The site on the YcgL domain-containing protein ECA2367 posed a problem of mixed chemistry. Its helices set acidic and basic side chains close together, with leucines among them, and a proline-rich loop ran nearby. The binder, an antibody Fv, had to cover nonpolar surface while accommodating charges of both signs.

Target sequence: MFCVIYRSVKRDQTYLYVEKKDDFSRVPEELMKSFGAPQLAMVLPLNGRKKLANADIEKVKLALQEQGFYLQVPPPVESLLTTPV

Starting design: VH: EVQLQESGPSLVKPSQTLSLTCSVTGDSVTSGRWSWIRKFPGNKLEYMGYIIYSGNTDYHPSLKSRISITRDTSKNQYYLQLNSVTTEDTATYYCASGPLSVWGAGTTVTVSS VL: DIVLTQSPATLSVTPGDSVSLSCRASQSLFLLLHWYQQKSHESPRLLIKYAKTLESGIPSRFSGSGSGTDFTLSINSVETEDFGMYFCQQSLYGPITFGGGTKLEIK

Backbone model:
């Protein structure tokens, strides 16, 4: 199993993983519009022993199986802030 | 079509281990993701964790010290064990498949003396 | 954890009314927000996935909108079978979290 990773030109530090190069048929159309024109970043084999620098490999495999894509976004800085009720 | 059904005791005493079974038909527990979710009195839902095709698990951080999710591939079942229960663990427990698209009927567990 | 705040807590309507249910996220979710219905004595049922995509078998009177932090579930012309609880759920950040729910009840 392997994945193809695309960078978003519209959104900083945002990546879209799919199973086959140039195959976005399983990605919701509205998500693709928000993601923008995909820019090929990498092609990786997904073996059980391989680690990804910015993503949990098992969560990527699971998302590809369940929905046909995995969306990686930057960690939320705002998660460190307390929101008033 | 995938179907899930929870089974286990409806009453558990505080400090004991809650053990539930999810029986799966129409798909294999060795394929995809198999989850446990609970709904507390007052309609609050909590995602507890899952077991996936590799046998690996992921748990809600608040439960990590006392939860275990396992499976038996020969019976096509997966299990929830929750140790050291308190009355705050009283809830309806659901098993669910994949991205939470198919749910079991739920089983209500009361933790009481 | 990502907090999902649903409002109103209860919405009382007459069949035939059109309604909107709000879900607000503590963090931007892109489009990775999903809607569930739970009727009395039933398990949750997936209605909408990825904010806007109607699940197979769900009536077209249900629709979803929004992205980022503000999401809406709309029911055009509520039917008697639609009364019950509605929950939003996010899948972008671990752990998976649910909103507190909106009860849709008959007026």
């Amino acid at each position: 199993m392997f994945c193809v990773i695309y960078r978003s030109v519209k959104r900083d530090q945002t990546y879209l993983y799919v199973e086959k190069k140039d195959d976005f048929s399983r990605v919701p159309e509205e998500l693709m519009k928000s993601f923008g024109a995909p820019q090929l970043a990498m092609v990786l084999p997904l073996n059980g022993r391989k680690k990804l620098a910015n993503a949990d490999i098992e969560k990527v495999k699971l998302a590809l199986q369940e929905q046909g894509f995995y969306l990686q976004v930057p960690p939320p800085v705002e998660s460190l802030l307390t929101t008033p009720v | 079509e995938v179907q899930l059904q929870e089974s286990g005791p409806s009453l558990v005493k505080p400090s004991q281990t809650l053990s539930l079974t999810c029986s799966v038909t129409g798909d294999s527990v060795t394929s995809g993701r198999w989850s446990w979710i609970r709904k507390f009195p007052g309609n609050k839902l909590e995602y507890m964790g899952y077991i996936i095709y590799s046998g690996n698990t992921d748990y809600h951080p608040s439960l990590k010290s006392r939860i275990s999710i396992t499976r038996d591939t020969s019976k096509n079942q997966y299990y929830l064990q929750l140790n050291s229960v308190t009355t705050e663990d009283t809830a309806t427990y659901y098993c669910a498949s994949g991205p939470l698209s198919v749910w079991g009927a739920g089983t209500t567990v009361t933790v009481s003396s | 954890d990502i907090v999902l705040t649903q409002s109103p807590a209860t919405l009382s309507v007459t069949p035939g009314d059109s309604v909107s249910l709000s879900c607000r996220a503590s963090q931007s979710l892109f489009l990775l927000l999903h809607w569930y219905q739970q009727k009395s004595h039933e398990s949750p049922r997936l209605l909408i996935k990825y904010a806007k995509t109607l699940e197979s078998g769900i009536p077209s009177r249900f629709s979803g909108s929004g992205s980022g932090t503000d999401f809406t579930l709309s029911i055009n012309s509520v039917e008697t079978e639609d009364f019950g609880m509605y929950f939003c759920q996010q899948s972008l950040y671990g752990p998976i979290t649910f909103g507190g729910g909106t009860k849709l009840e008959i007026k």

Every structure and outcome here came from computation, and no binding was measured. Numbering is sequential along each chain. Binder residues carry the label VH or VL, and residues without one belong to the target. Each candidate was made from the best design so far, called the baseline, and compared with it.

## Candidate 1: VL F30W

VL F30, in CDR-L1, lay against R11, L31, S34 and L71. Replacing it with tryptophan raised predicted affinity, and the candidate became the baseline. The indole kept those neighbours and also reached T14, F35 and V73. Although VH R33 lost its packing against E66, and VL K52 against E30, the broader ring probably paid for this by covering more of a largely nonpolar patch.

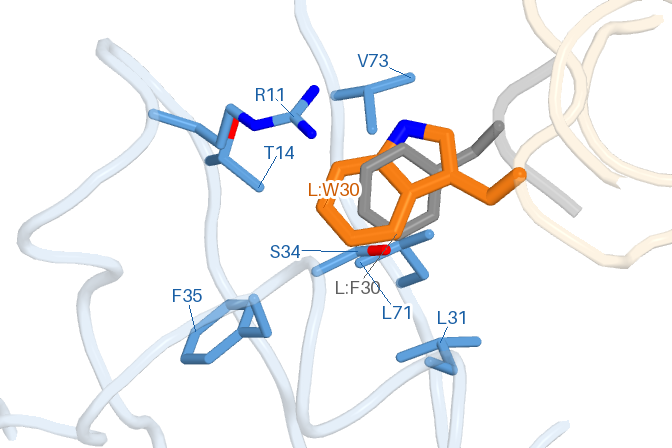
VL F30W beside R11, T14, L31, S34, F35, L71 and V73, with the old side chain in gray, the new one in orange and target residues in blue. In every panel, a dashed line is a polar contact in that particular model; a bond that most other predictions lack is treated as absent in the text.

## Candidate 2: VH Y53W

In CDR-H2, VH Y53 rested on the helical residue K61. The tryptophan variant scored above the baseline and was carried forward. VH W53 extended along the helix from K61 to L62 and Q65, while VH S54 gave up a hydrogen bond to E58. Lysine and glutamine have nonpolar stems on which a ring can lie, and the added coverage appeared to outweigh the lost bond.

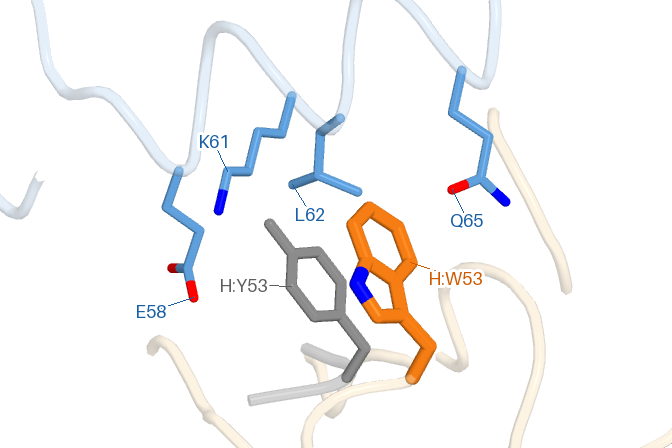
VH Y53W with target residues E58, K61, L62 and Q65.

## Candidate 3: VH R33H + VL Y93R

VH R33, in CDR-H1, lay against L62 and E66 and formed a salt bridge with the latter. VL Y93, in CDR-L3, covered V73 and P76 and hydrogen-bonded to the backbone of P74. With both mutated, predicted affinity fell sharply, and the pair was discarded. The complex could not be modelled reliably. A shorter, mostly neutral histidine would struggle to replace the salt bridge, and arginine would bring charge to a nonpolar loop, but this candidate could not separate the two effects.

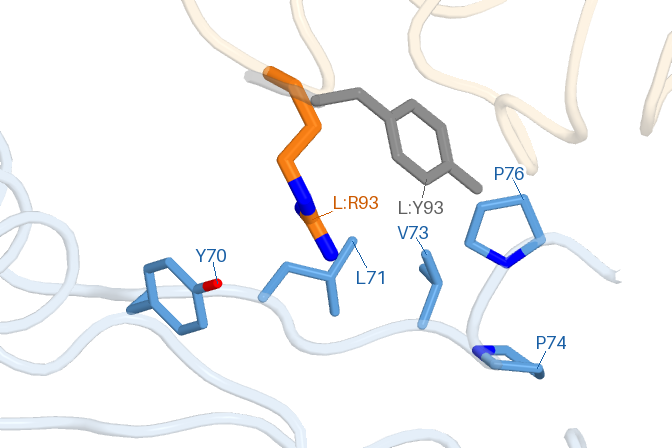
VL Y93R with target residues Y70, L71, V73, P74 and P76.

## Candidate 4: VL Y93F

This mutation removed only the hydroxyl of VL Y93, the residue that touched V73 and P76 and bonded to the P74 backbone. Predicted affinity was essentially unchanged, so tyrosine stayed. Phenylalanine preserved the packing without the hydrogen bond, suggesting that the bond contributed little.

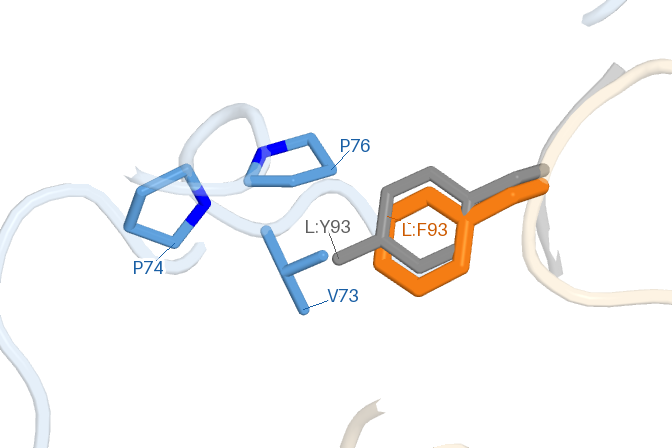
VL Y93F with target residues V73, P74 and P76.

## Candidate 5: VH I52R

VH I52 made a nonpolar contact from CDR-H2 to L62. With arginine in its place, the design was expected to be a weaker binder and was set aside. VH R52 still touched L62 and formed a salt bridge with E58, but its charge also came close to that of K59. VH W53 gained E58 and lost Q65, VH S54 regained its bond to E58, and CDR-L3 lost contacts with L71 and P74. Repulsion and the difficulty of fitting a longer side chain may together have outweighed the new bridge.

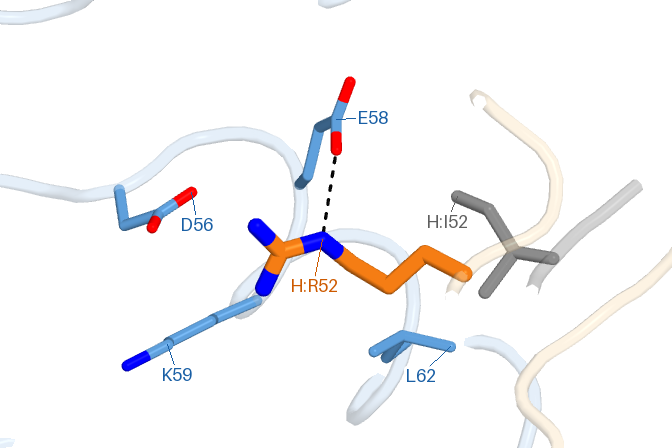
VH I52R with target residues D56, E58, K59 and L62.

## Candidate 6: VL W30A

VL W30 spanned R11, T14, L31, S34, F35, L71 and V73. Cutting it back to alanine lowered predicted affinity, and tryptophan was retained. The methyl group only grazed L31 and L71, and VL L92 also lost touch with L71. VL K52 recovered its packing against E30, evidently too little to make up for leaving the patch uncovered.

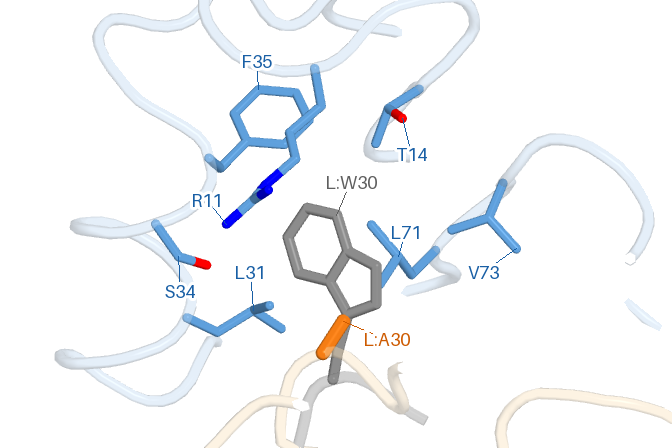
VL W30A with target residues R11, T14, L31, S34, F35, L71 and V73.

## Candidate 7: VH Y50K

VH Y50, at the base of CDR-H2, touched L62. The lysine variant scored far below the baseline and was dropped. No dependable placement on the target emerged, leaving no new contacts to inspect. Exchanging a rigid ring for a flexible, charged chain may have removed support that this part of the interface needed.

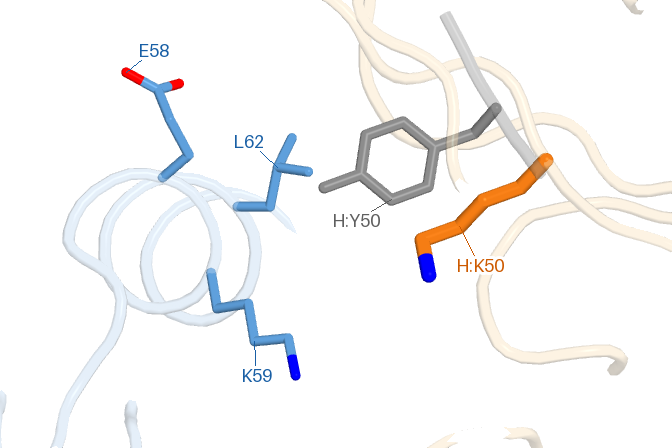
VH Y50K with target residues E58, K59 and L62.

## Candidate 8: VL Y50W

In CDR-L2, VL Y50 lay against P28, Q67 and F69 and made a hydrogen bond to Q67. Tryptophan here scored about level with the baseline and was not adopted. It met the same residues but lost the bond. Either ring seemed adequate, perhaps because the larger one found no new partner.

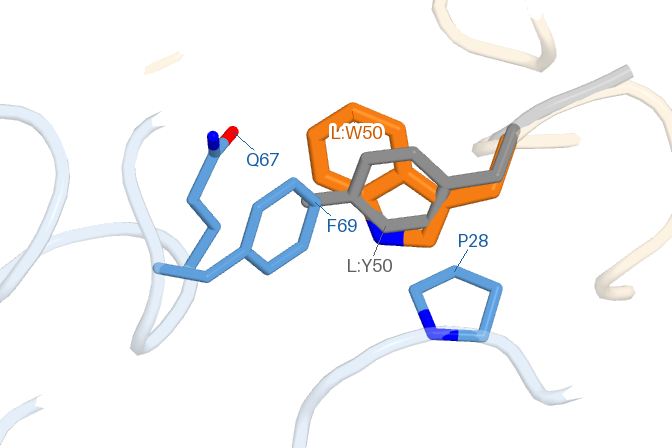
VL Y50W with target residues P28, Q67 and F69.

## Candidate 9: VH G98Y

VH G98, in the short CDR-H3, only brushed E66. Predicted affinity fell steeply when it became tyrosine, so glycine remained. The modelling gave no trustworthy complex. There may have been no room for a ring so near the target helix, or the loop may have needed a backbone shape that glycine adopts more easily.

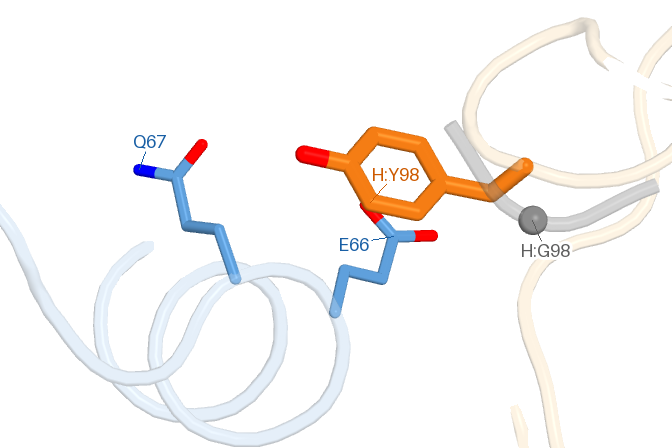
VH G98Y, laid onto the earlier design's pose, with target residues E66 and Q67.

## Candidate 10: VL W30R

Arginine replaced the indole of VL W30, which covered the patch around L31, F35, L71 and V73 and also touched R11. This candidate was expected to be a much weaker binder and was rejected. Its position on the target was left uncertain. Arginine is large, but it would put a positive charge among nonpolar residues and near R11. Read with the phenylalanine and alanine variants, this suggested that the patch rewarded broad aromatic surface more than size alone.

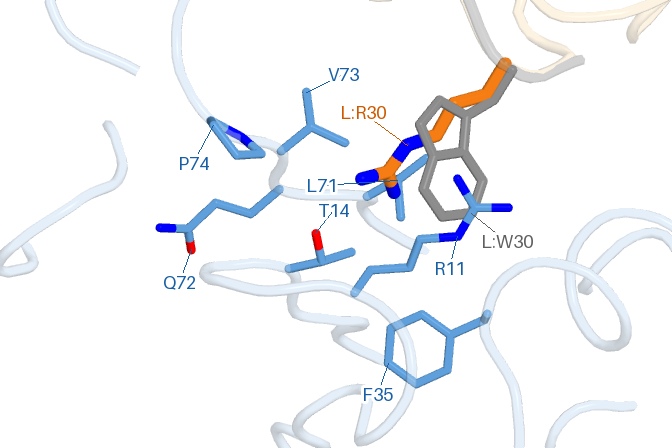
VL W30R, laid onto the earlier design's pose, with target residues including R11, T14, F35, L71 and V73.

## Candidate 11: VH Y50L

Leucine offered an uncharged alternative to VH Y50 and its contact with L62. It too scored far below the baseline, which was kept. As with lysine, no reliable binding geometry was found, so charge alone could not explain the losses at this position. The modest contact with L62 did not account for such sensitivity either. The tyrosine may have helped to hold neighbouring binder side chains in place.

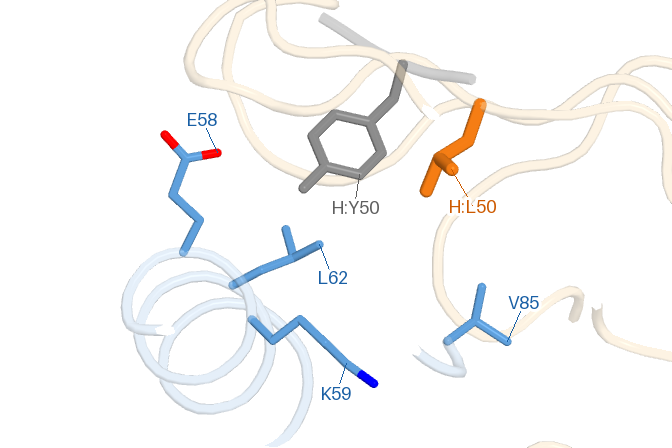
VH Y50L with target residues E58, K59, L62 and V85.

## Candidate 12: VL W30F + VL L92D

VL W30 returned to phenylalanine, while VL L92, which lay against L71 and V73 from CDR-L3, became aspartate. Predicted affinity fell, and neither mutation was kept. VL F30 held most of the tryptophan's patch but missed F35, and VL D92 left its nonpolar partners and only skimmed Q67. Other light-chain contacts shifted, with VL Y50 losing its packing on P28 and Q67 and VL L32 reaching L71. The first candidate had already favored tryptophan over phenylalanine, so any further cost of the aspartate remained unresolved.

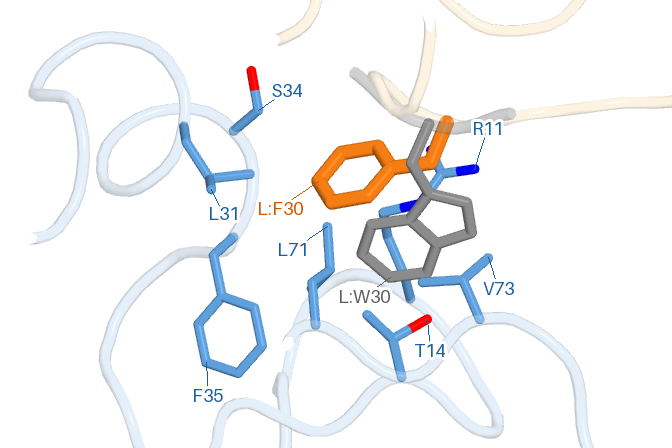
VL W30F, with the old binder laid onto the new pose, beside R11, T14, L31, S34, F35, L71 and V73.

## Candidate 13: VH P99L + VL L31M

VH P99, in CDR-H3, touched E66, and VL L31, in CDR-L1, touched the target's E30 and L31. Mutating both left predicted affinity about where it was, and the baseline stood. Each replacement kept its predecessor's partners, and VL L32 picked up F69. Both positions appeared to tolerate another nonpolar side chain, although opposing effects could have cancelled.

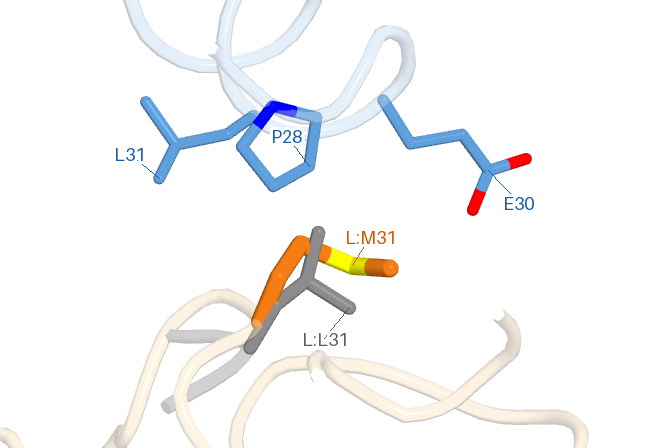
VL L31M with target residues P28, E30 and L31.

## Candidate 14: VL Y93W

This mutation enlarged the ring of VL Y93, which sat on V73 and P76 with a hydrogen bond to the P74 backbone. The design was expected to bind about as well as the baseline and was not taken forward. Tryptophan added P75 but lacked the bond. Elsewhere, VL L92 lost L71 and VL K52 regained packing against E30. Since tyrosine, phenylalanine and tryptophan fared alike, the proline-rich loop seemed indifferent to which ring covered it.

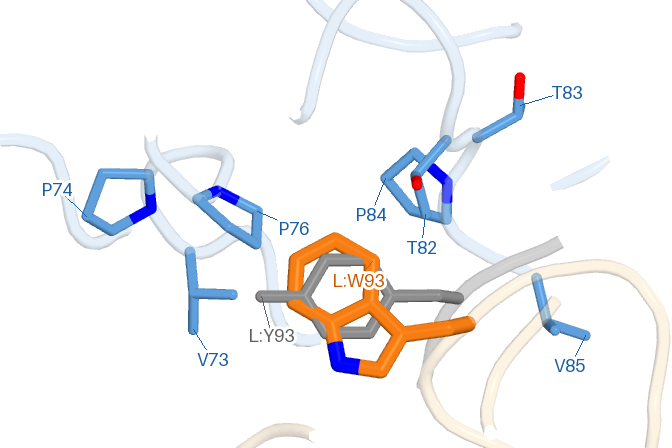
VL Y93W with target residues including V73, P74 and P76.

## Candidate 15: VH N56H + VL G94D

VH N56, in CDR-H2, rested against E58, whereas VL G94, in CDR-L3, had no consistent contact with the target. Together the mutations raised predicted affinity, and both entered the baseline. VH H56 stayed against E58, while VL D94 packed against K59 and formed a salt bridge with it. A second carboxylate for this lysine, already paired with VH D58, was a plausible source of the gain. Neither mutation was tested alone, however, so the credit belonged to the pair.

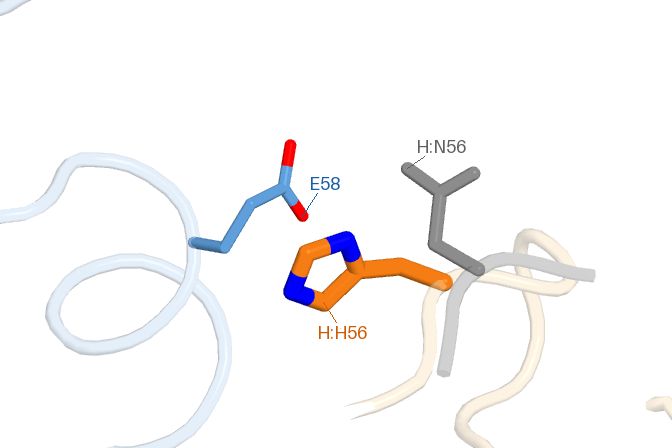
VH N56H with target residue E58.

## Candidate 16: VH I52Y

Tyrosine took the place of VH I52, whose partner was L62. The candidate scored below the baseline, and isoleucine stayed. VH Y52 touched K61, L62 and Q65 and made hydrogen bonds to Q65 and the K61 backbone. Next door, VH W53 gained a bond to Q65 but lost L62. The richer contacts did not explain the decline. Because arginine had also added contacts and lost ground, a compact nonpolar residue may simply have fitted better beside VH W53.

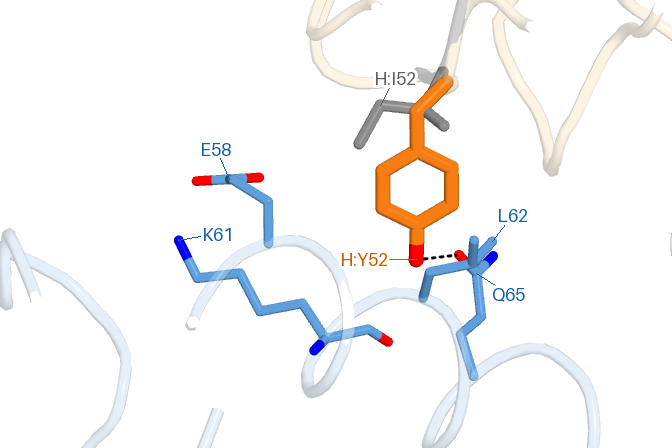
VH I52Y with target residues E58, K61, L62 and Q65.

## Candidate 17: VL Q27L

VL Q27, in CDR-L1, touched P76 and hydrogen-bonded to the backbone of V77. Leucine made no appreciable difference to predicted affinity, and glutamine was left in place. VL L27 had no lasting contact with the target, so these interactions at the edge of the site probably counted for little.

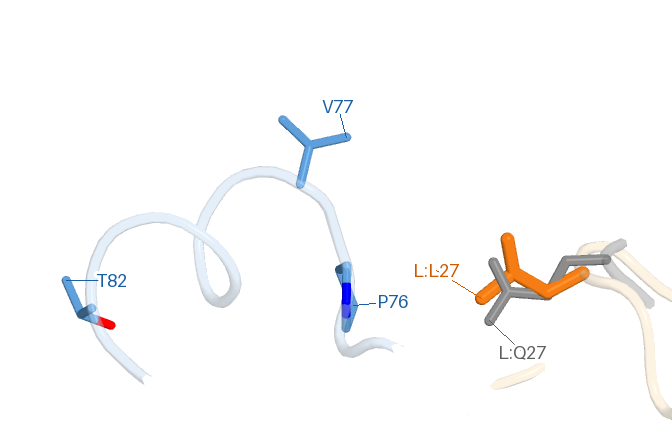
VL Q27L with target residues P76, V77 and T82.

## Candidate 18: VH R33S

Serine replaced VH R33, which lay against L62 and E66 and paired its charge with that glutamate. Predicted affinity fell a long way, and the mutation was rejected. VH S33 hydrogen-bonded to E66, including through its backbone, but the salt bridge and the L62 contact were gone, and VH P99 no longer packed against E66. Neutral hydrogen bonds apparently could not replace arginine's charge and reach. The histidine mutation might have been enough to undo Candidate 3 for the same reason, though that did not clear VL Y93R.

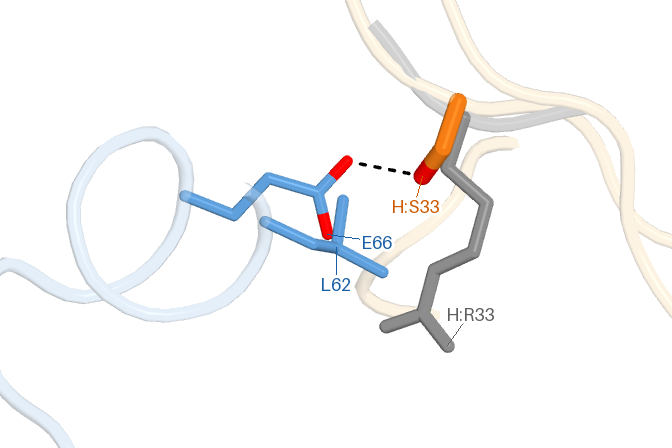
VH R33S with target residues L62 and E66.

## The resulting design

The best design overall was Candidate 15, which carried VH Y53W + VH N56H + VL F30W + VL G94D. It was expected to be a much stronger binder than the starting design, and its interface was predicted with confidence.

Final design: VH: EVQLQESGPSLVKPSQTLSLTCSVTGDSVTSGRWSWIRKFPGNKLEYMGYIIWSGHTDYHPSLKSRISITRDTSKNQYYLQLNSVTTEDTATYYCASGPLSVWGAGTTVTVSS VL: DIVLTQSPATLSVTPGDSVSLSCRASQSLWLLLHWYQQKSHESPRLLIKYAKTLESGIPSRFSGSGSGTDFTLSINSVETEDFGMYFCQQSLYDPITFGGGTKLEIK

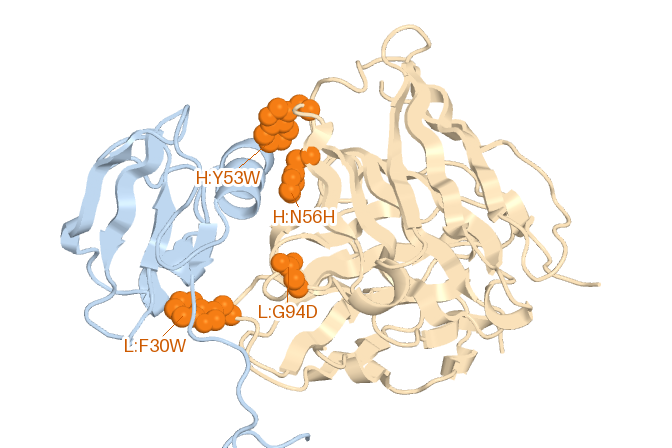
The whole final complex, with the target in pale blue, the binder in pale orange and side chains that differ from the start as orange spheres.

## What the target wanted

The predictions favored broad aromatic side chains in two places: tryptophan at VL 30, over the patch around L31, F35, L71 and V73, and tryptophan at VH 53, along K61, L62 and Q65. Around L62 they also favored tyrosine at VH 50 and a compact isoleucine at VH 52. Among the charges, arginine at VH 33 had the clearest support as the partner of E66. Aspartate at VL 94, facing K59, was favored together with histidine at VH 56, beside E58. The salt bridges from VH D58 to K59 and from VL K52 to E30 were present in the final model but were never tested directly.

There was more latitude at VL 50 and VL 93, where each aromatic substitution left predicted affinity about the same, and at VL 27, whose contacts seemed dispensable. The predictions argued against shrinking or charging VL 30, shortening VH R33, replacing the VH Y50 ring with lysine or leucine, and putting large side chains at VH 52 or VH 98. Extra hydrogen bonds or salt bridges were no guarantee of a predicted gain, particularly where a new positive charge reaching for E58 also approached K59.